The target is a C-type lysozyme inhibitor domain-containing protein from Pasteurellaceae, possibly a single domain of it.

Target sequence: MKIQTALFSMIGLLATISAHATIMQQSSENEITKVVYACKDKNTLDVIFVNTDKDSYAIINQVDEMIPMKNVKSASGAVYKPINPNYDYELATKGNTATLLANDKPIIEECTLE

Starting minibinder sequence: SMSEPALKKWLRKLVGKLKDELENSKDPVRILLIVHTIIATIRNNPGYYEEELKEFEKLDQEYFDAKTEEEREAVRKKLEKAADDLESLL

Backbone model:
Amino acid sequence: MKIQTALFSMIGLLATISAHATIMQQSSENEITKVVYACKDKNTLDVIFVNTDKDSYAIINQVDEMIPMKNVKSASGAVYKPINPNYDYELATKGNTATLLANDKPIIEECTLE
Amino acid sequence: SMSEPALKKWLRKLVGKLKDELENSKDPVRILLIVHTIIATIRNNPGYYEEELKEFEKLDQEYFDAKTEEEREAVRKKLEKAADDLESLL
């Protein structure tokens, strides 16, 4: 009976160690992820997200061109603008949702993952 | 800011994409994105094609606001003319 009481105390200690290991693992790698959003009116939006230690980028394919975009400061979610100023786009993301704007108008909207 | 030859080359490519879309798939999302790219290109290189810019800006808003296929077709005809007019200067 007394040995089983000691096992409960050790289980709590192990949970703490697991949380620290998870945090350390996420900080060590750059990431490249392709996603496909399902959007309003049967539209789709393909995005490659590139996250580095220093910066975040998105790459979209529009007008038959691969368009690199850089994360910009935003109050909510992640917002990206084209590196090339000859594109007047904005990619606004939040959680599993996205909107593509052009000329400040939502053009591909109600985009969700899966 | 692009050089004038580079600007013309890029605009010829964009006008070609627009005319192809207008004749073939007529996808309103693709048309709007091509038109917005023409507009942004001209705005970012001031001193060129200012009259053509005004027409594309007007037609962009008309196409975005169109609610029926009849309205969209009417704007597409104007976009074809605007594309031809710009192309003649390139």

Every structure and effect on binding here is computed, a presumably sensible guess rather than a measurement.

Trial 1 gives the starting binder isoleucine in place of Lys17 and leucine in place of Phe64. Lys17, on helix 1, hydrogen-bonds to the backbone of target Val63 and forms a salt bridge with target Asp64; Phe64, on helix 3, rests against target Lys105 and Ile107. Predicted binding is much weaker. No reliable bound arrangement emerges, and the cost cannot be divided between the mutations.

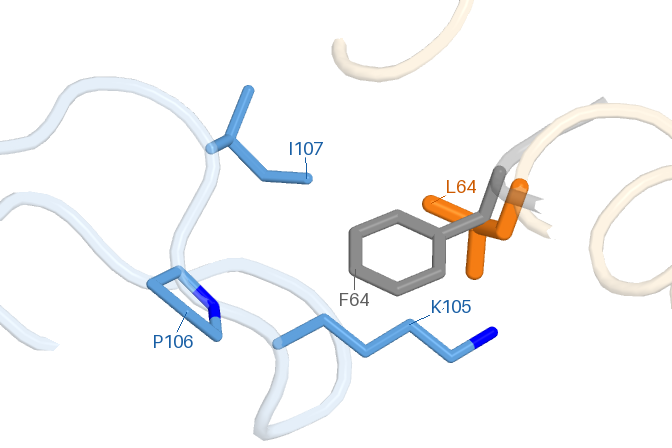
Leucine in place of Phe64, overlaid on the earlier pose by target Lys105, Pro106 and Ile107, with the old side chain gray, the new one orange and target residues blue. Here and below, any dashes link polar atoms that lie close in one sampled model; a bond that most other predictions lack is treated as absent in the text.

Trial 2 changes helix 2, with glutamine in place of Arg30 and proline in place of Ala40. Arg30 pairs with target Asp64, and Ala40 lies against target Tyr87 and Asp88. The combination is predicted to diminish binding sharply, leaving the binder's placement uncertain. Glutamine removes a charge and proline tends to disrupt helices, so either could be responsible.

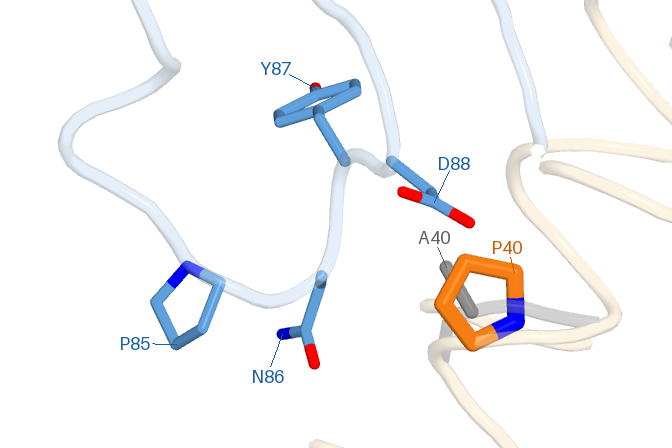
Proline in place of Ala40, overlaid on the earlier pose beside target Pro85 through Asp88.

Trial 3 puts tyrosine in place of Trp10, a helix 1 residue that contacts target Glu65 and Tyr87. This is expected to reduce affinity. The new contacts cannot be assigned with confidence, but the smaller ring may cover this patch less well.

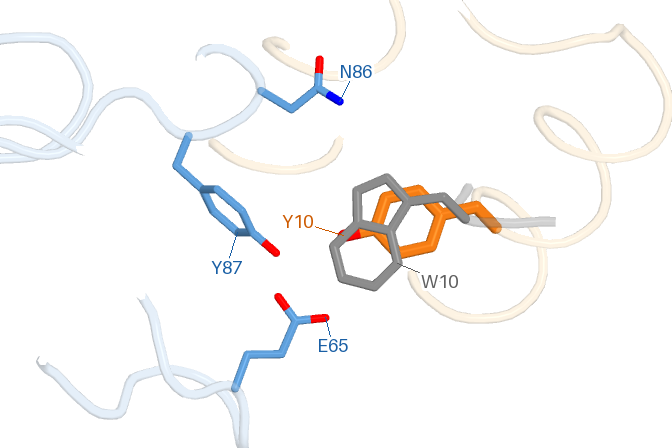
Tyrosine in place of Trp10, near target Glu65, Asn86 and Tyr87.

Trial 4 tries leucine in place of Trp10, again replacing the ring that meets target Glu65 and Tyr87. Predicted binding is weaker, with no dependable pose. Since neither a smaller aromatic nor an aliphatic side chain substitutes, the broad indole surface probably matters.

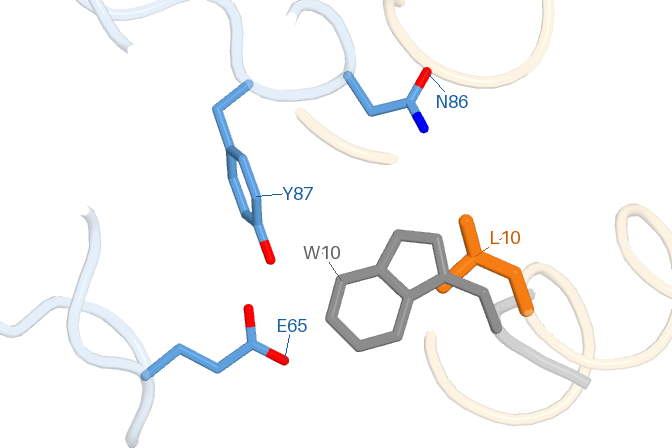
Leucine in place of Trp10, near target Glu65, Asn86 and Tyr87.

Trial 5 introduces phenylalanine in place of His36, where helix 2 meets target Ala102, Asn103 and Ile107. The mutation is predicted to weaken binding greatly. The complex is too uncertain to read contacts from, though a larger, wholly nonpolar ring may fit poorly beside the polar target Asn103.

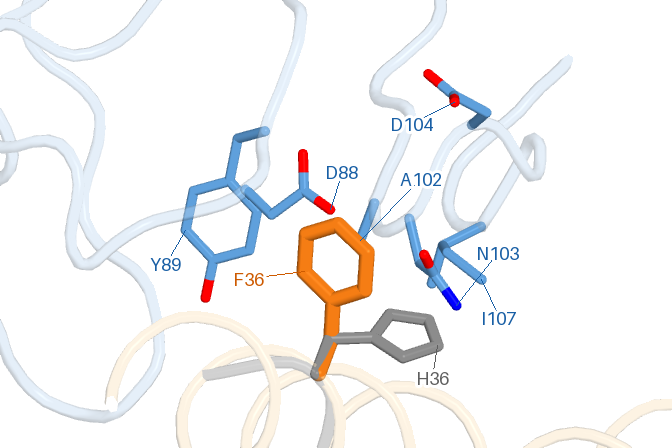
Phenylalanine in place of His36, overlaid on the earlier pose among target residues including Tyr89, Ala102, Asn103 and Ile107.

Trial 6 has histidine in place of Lys17, the helix 1 partner of target Asp64 and the Val63 backbone. Expected affinity falls steeply, and the binder finds no convincing position. Histidine is shorter and mostly uncharged, so it probably cannot serve this acidic loop as lysine does.

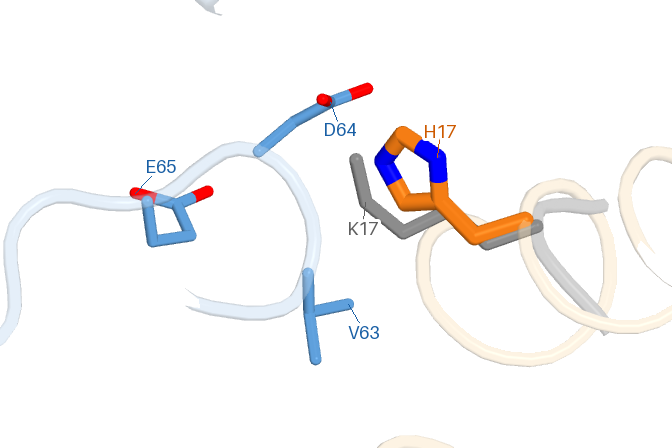
Histidine in place of Lys17, facing target Val63, Asp64 and Glu65.

Trial 7 puts arginine in place of Lys13, which forms a salt bridge from helix 1 to target Glu65. Predicted binding is essentially unchanged, and the starting design remains the running best. Arginine makes the same bridge, suggesting that either positive side chain will do.

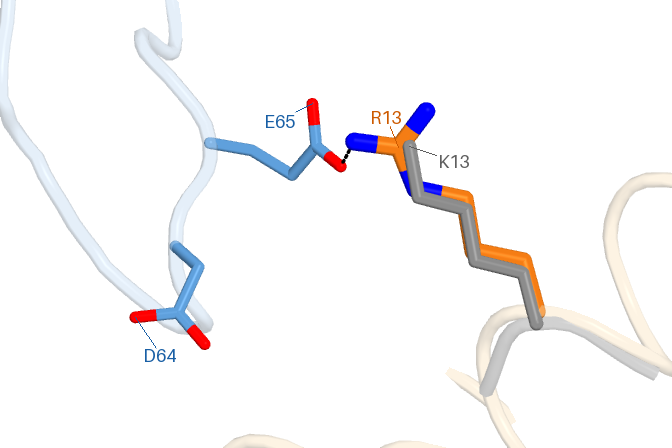
Arginine in place of Lys13, with target Asp64 and Glu65.

Trial 8 introduces tyrosine in place of Leu14, a helix 1 residue with no consistent target contact. The mutation is predicted to boost binding greatly, and this variant becomes the running best. Tyr14 both lies against target Tyr87 and hydrogen-bonds to it; the reach of a ring tipped with a hydroxyl likely explains the gain. Nearby, binder Lys17 moves its salt bridge from target Asp64 to Glu65, binder Trp10 trades target Glu65 for Asn86, and binder Ala40 loses contact with target Tyr87.

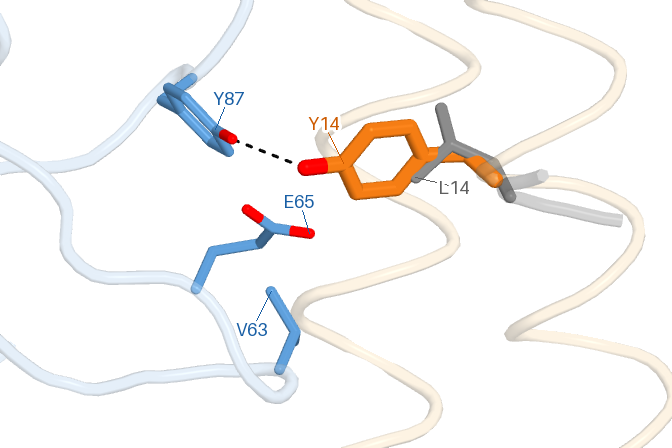
Tyrosine in place of Leu14, with target Val63, Glu65 and Tyr87.

Trial 9 places leucine in place of Met2, a binder loop residue that only grazes target Asn86. Predicted binding is much weaker than for the running best. Leucine makes the same glancing contact, while binder Ala40 loses its contact with that asparagine and binder Asn44 its hydrogen bond to it. Those indirect losses may contribute, but the contacts at position 2 do not explain so large a drop.

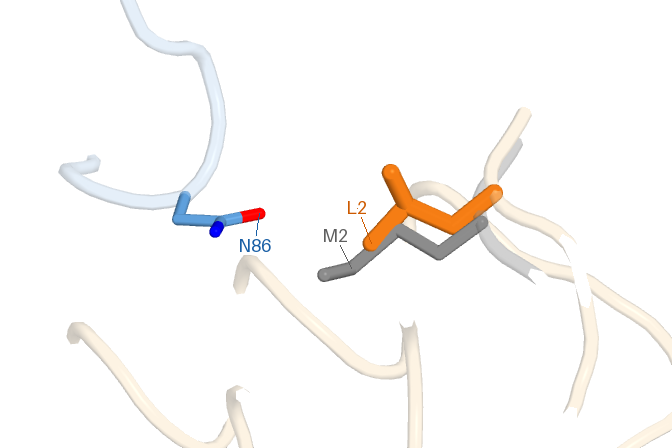
Leucine in place of Met2, beside target Asn86.

Trial 10 tries tyrosine in place of Phe64, the helix 3 ring lying on target Lys105 and Ile107. Predicted binding is stronger, so Tyr64 joins Tyr14 in the running best. The ring keeps both contacts and adds a hydrogen bond to the backbone of target Pro106. The hydroxyl appears to secure this strand without sacrificing any packing.

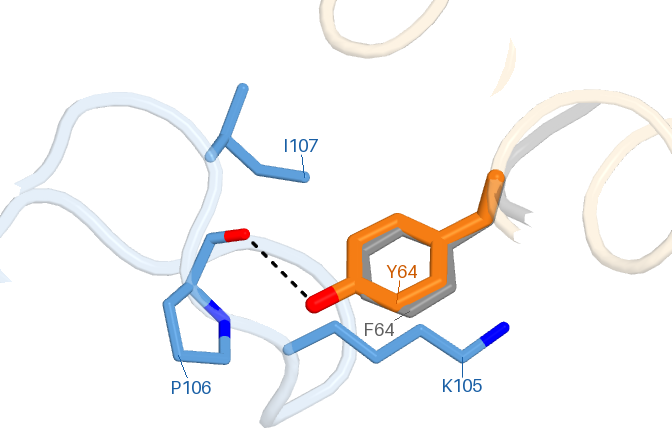
Tyrosine in place of Phe64, alongside target Lys105, Pro106 and Ile107.

Trial 11 combines phenylalanine in place of Val29 with leucine in place of Arg43, both on helix 2. Val29 nestles against target Ile107 and Ile108, and Arg43 hydrogen-bonds to target Asn103. Together the mutations are expected to reduce affinity severely, and no trustworthy pose results. The ring may crowd the isoleucines, and leucine's side chain cannot hydrogen-bond, but neither effect is isolated.

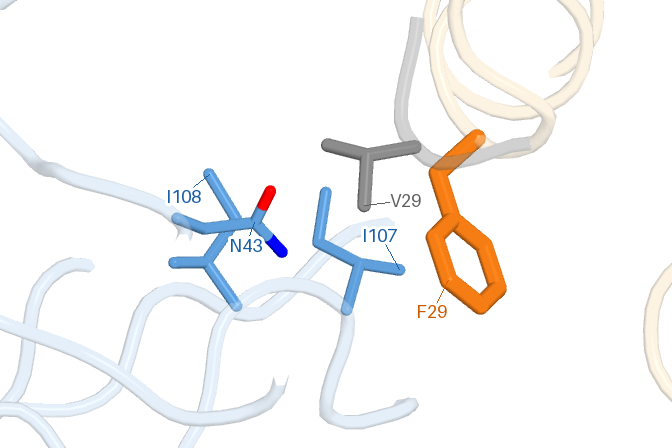
Phenylalanine in place of Val29, near target Asn43, Ile107 and Ile108.

Trial 12 puts serine in place of Lys13, the helix 1 residue paired with target Glu65. This is predicted to diminish binding. Serine makes no lasting target contact. Binder Thr41 gains a hydrogen bond to the backbone of target Asn86, but binder Tyr14 and Leu33 lose some of their contacts. Given that arginine is tolerated, position 13 seems to need a long, positive side chain.

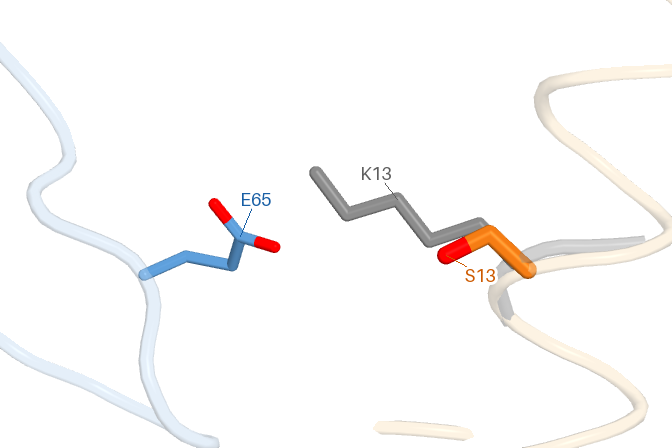
Serine in place of Lys13, opposite target Glu65.

Trial 13 has glutamine in place of Arg43, the helix 2 hydrogen-bond partner of target Asn103. Expected affinity stays about level, and the running best keeps its arginine. Glutamine does not engage the target steadily, so that hydrogen bond looks dispensable. This casts some suspicion on Phe29 in trial 11, although leucine at position 43 could carry its own cost.

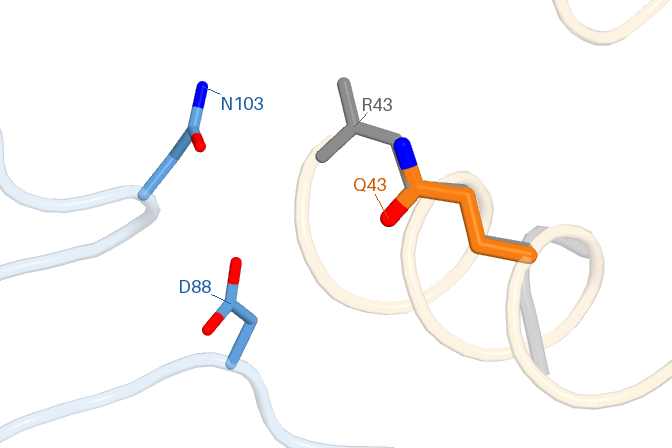
Glutamine in place of Arg43, with target Asp88 and Asn103.

Trial 14 pairs valine in place of Tyr14 with methionine in place of Ala40. Tyr14 holds target Tyr87 through packing and a hydrogen bond, while Ala40 sits against target Asn86 and Asp88. Predicted binding is far weaker. The binder shifts on the target: Val14 merely brushes target Val63, and Met40 meets target Tyr87 and Asp88. Binder Trp10 leaves target Asn86 and Tyr87 for Asp64, with which binder Lys13 and Lys17 now pair. Losing the ring, adding bulk at position 40, or both could drive the rearrangement.

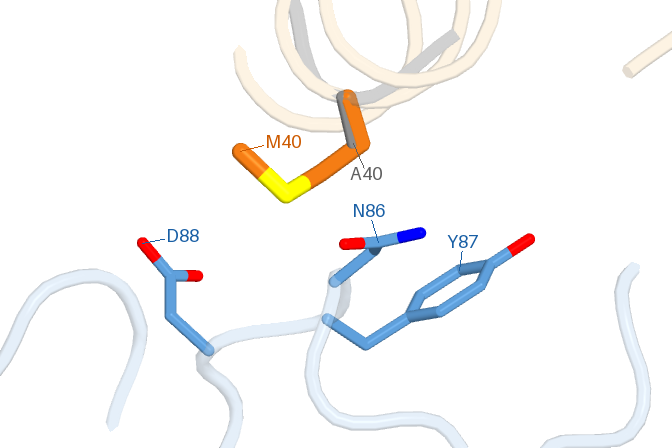
Methionine in place of Ala40 by target Asn86, Tyr87 and Asp88, with the old binder overlaid on the new pose.

Trial 15 gives helix 2 serine in place of His36 and serine in place of Thr41. In the running best, His36 touches target Ala102 and Asn103, and Thr41 touches target Asn86. The pair is predicted to strengthen binding, and both are carried forward. Ser36 still meets target Ala102, and Ser41 target Asn86. Binder Arg43 gains a salt bridge to target Asp88, binder Asp60 a hydrogen bond to target Asn103, and binder Tyr64 packing against target Pro106. Meanwhile, binder Leu33 and Gln61 let go of target Leu100 and Lys105, respectively. Smaller side chains may let their neighbors settle better, though neither mutation can be credited alone.

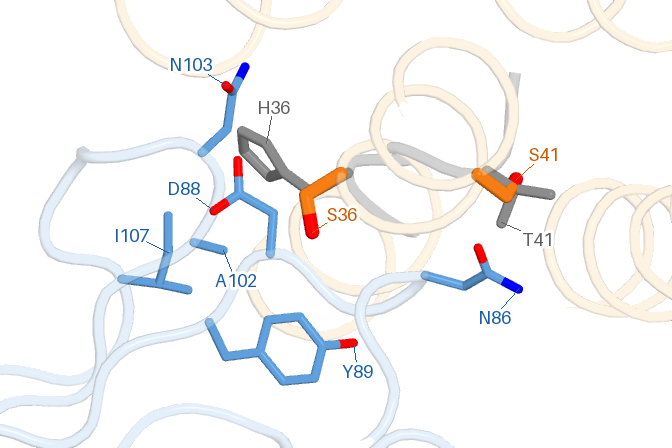
Serines in place of His36 and Thr41, among target residues including Asn86, Asp88, Ala102 and Asn103.

Trial 16 tries valine in place of Ala40, which faces target Asn86 and Asp88 from helix 2. There is little change in predicted binding, so alanine stays. Valine adds contact with target Tyr87, but binder Arg43 loses its bridge to target Asp88 and binder Asn44 its packing against target Pro85. The gain and losses may cancel.

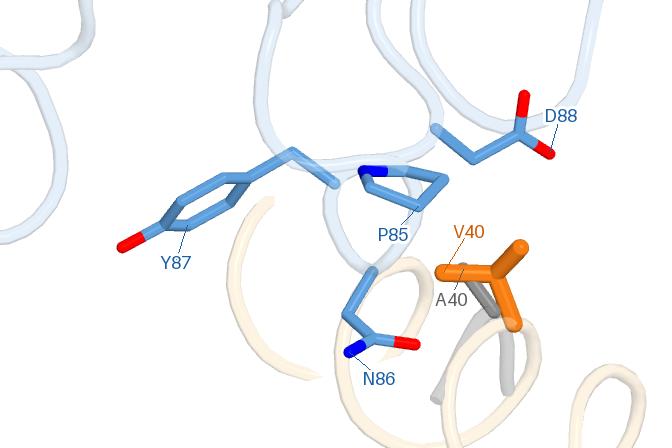
Valine in place of Ala40, beside target Pro85 through Asp88.

Trial 17 introduces asparagine in place of Ile39, a helix 2 residue in marginal contact with target Asn103. Predicted affinity is much the same, and the mutation is not kept. Asn39 has no persistent target partner, and contacts elsewhere are both gained and lost. The position probably lies too near the edge of the interface for this polarity change to matter.

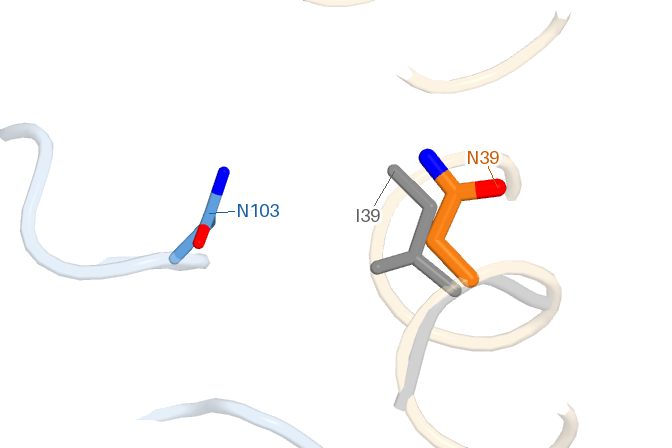
Asparagine in place of Ile39, near target Asn103.

Trial 18 puts asparagine in place of Leu33 and lysine in place of Arg43 on helix 2. Leu33 sits among target Gln62, Val63, Tyr89 and Ile107, its backbone hydrogen-bonded to that tyrosine; Arg43 engages target Asp88 and Asn103. Predicted binding holds roughly steady, leaving the running best as it is. Asn33 hydrogen-bonds to target Gln62 and Tyr89 and retains most of the packing, whereas Lys43 finds no stable partner. Among other changes, binder Thr37 loses its hydrogen bond to target Tyr89 and binder Asn45 gains one to target Asn86. The partly polar site around position 33 may let new hydrogen bonds offset the losses.

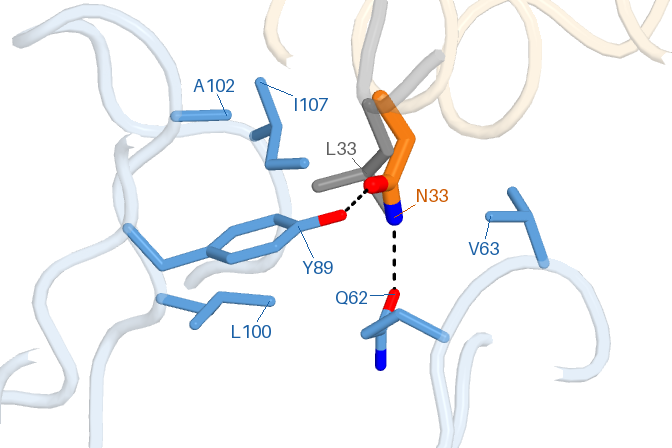
Asparagine in place of Leu33, among target residues including Gln62, Val63, Tyr89 and Ile107.

The best design overall is that of trial 15, with tyrosines in place of Leu14 and Phe64 and serines in place of His36 and Thr41. Its interface is modelled with confidence, and its predicted binding is much stronger than the starting design's.

Final sequence: SMSEPALKKWLRKYVGKLKDELENSKDPVRILLIVSTIIASIRNNPGYYEEELKEFEKLDQEYYDAKTEEEREAVRKKLEKAADDLESLL

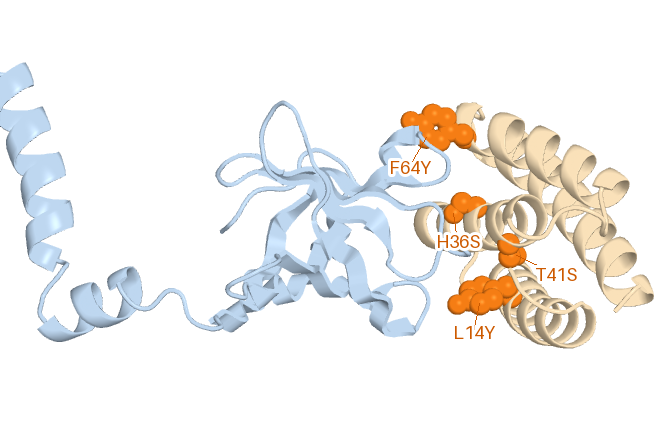
The whole final complex, with the target pale blue, the binder pale orange and side chains that differ from the start as orange spheres.

For this target, the predictions favor aromatic residues that both pack and hydrogen-bond: binder Tyr14 against target Tyr87, and binder Tyr64 along target Lys105 to Ile107. On helix 1 they also favor tryptophan at position 10 and long, positive side chains facing the target's acidic Asp64 and Glu65 loop, with lysine or arginine at 13 and lysine at 17.

On helix 2, the favored design lays binder Val29, Leu32, Leu33 and Ile34 over target Val63, Tyr89, Ile107 and Ile108, and has small residues at 36, 40 and 41, with valine tolerated at 40. Polar links from binder Arg30, Thr37, Asn44 and Asp60 complete the modelled interface, though none is tested alone. Asparagine at 39 and glutamine at 43 are tolerated, as is asparagine at 33 alongside lysine at 43.

The predictions argue against smaller side chains at binder position 10, serine at 13, histidine at 17, phenylalanine at 36 and, for unclear reasons, leucine at 2. Phenylalanine at 29, valine at 14 and proline or methionine at 40 also look risky, although each appears only alongside another mutation.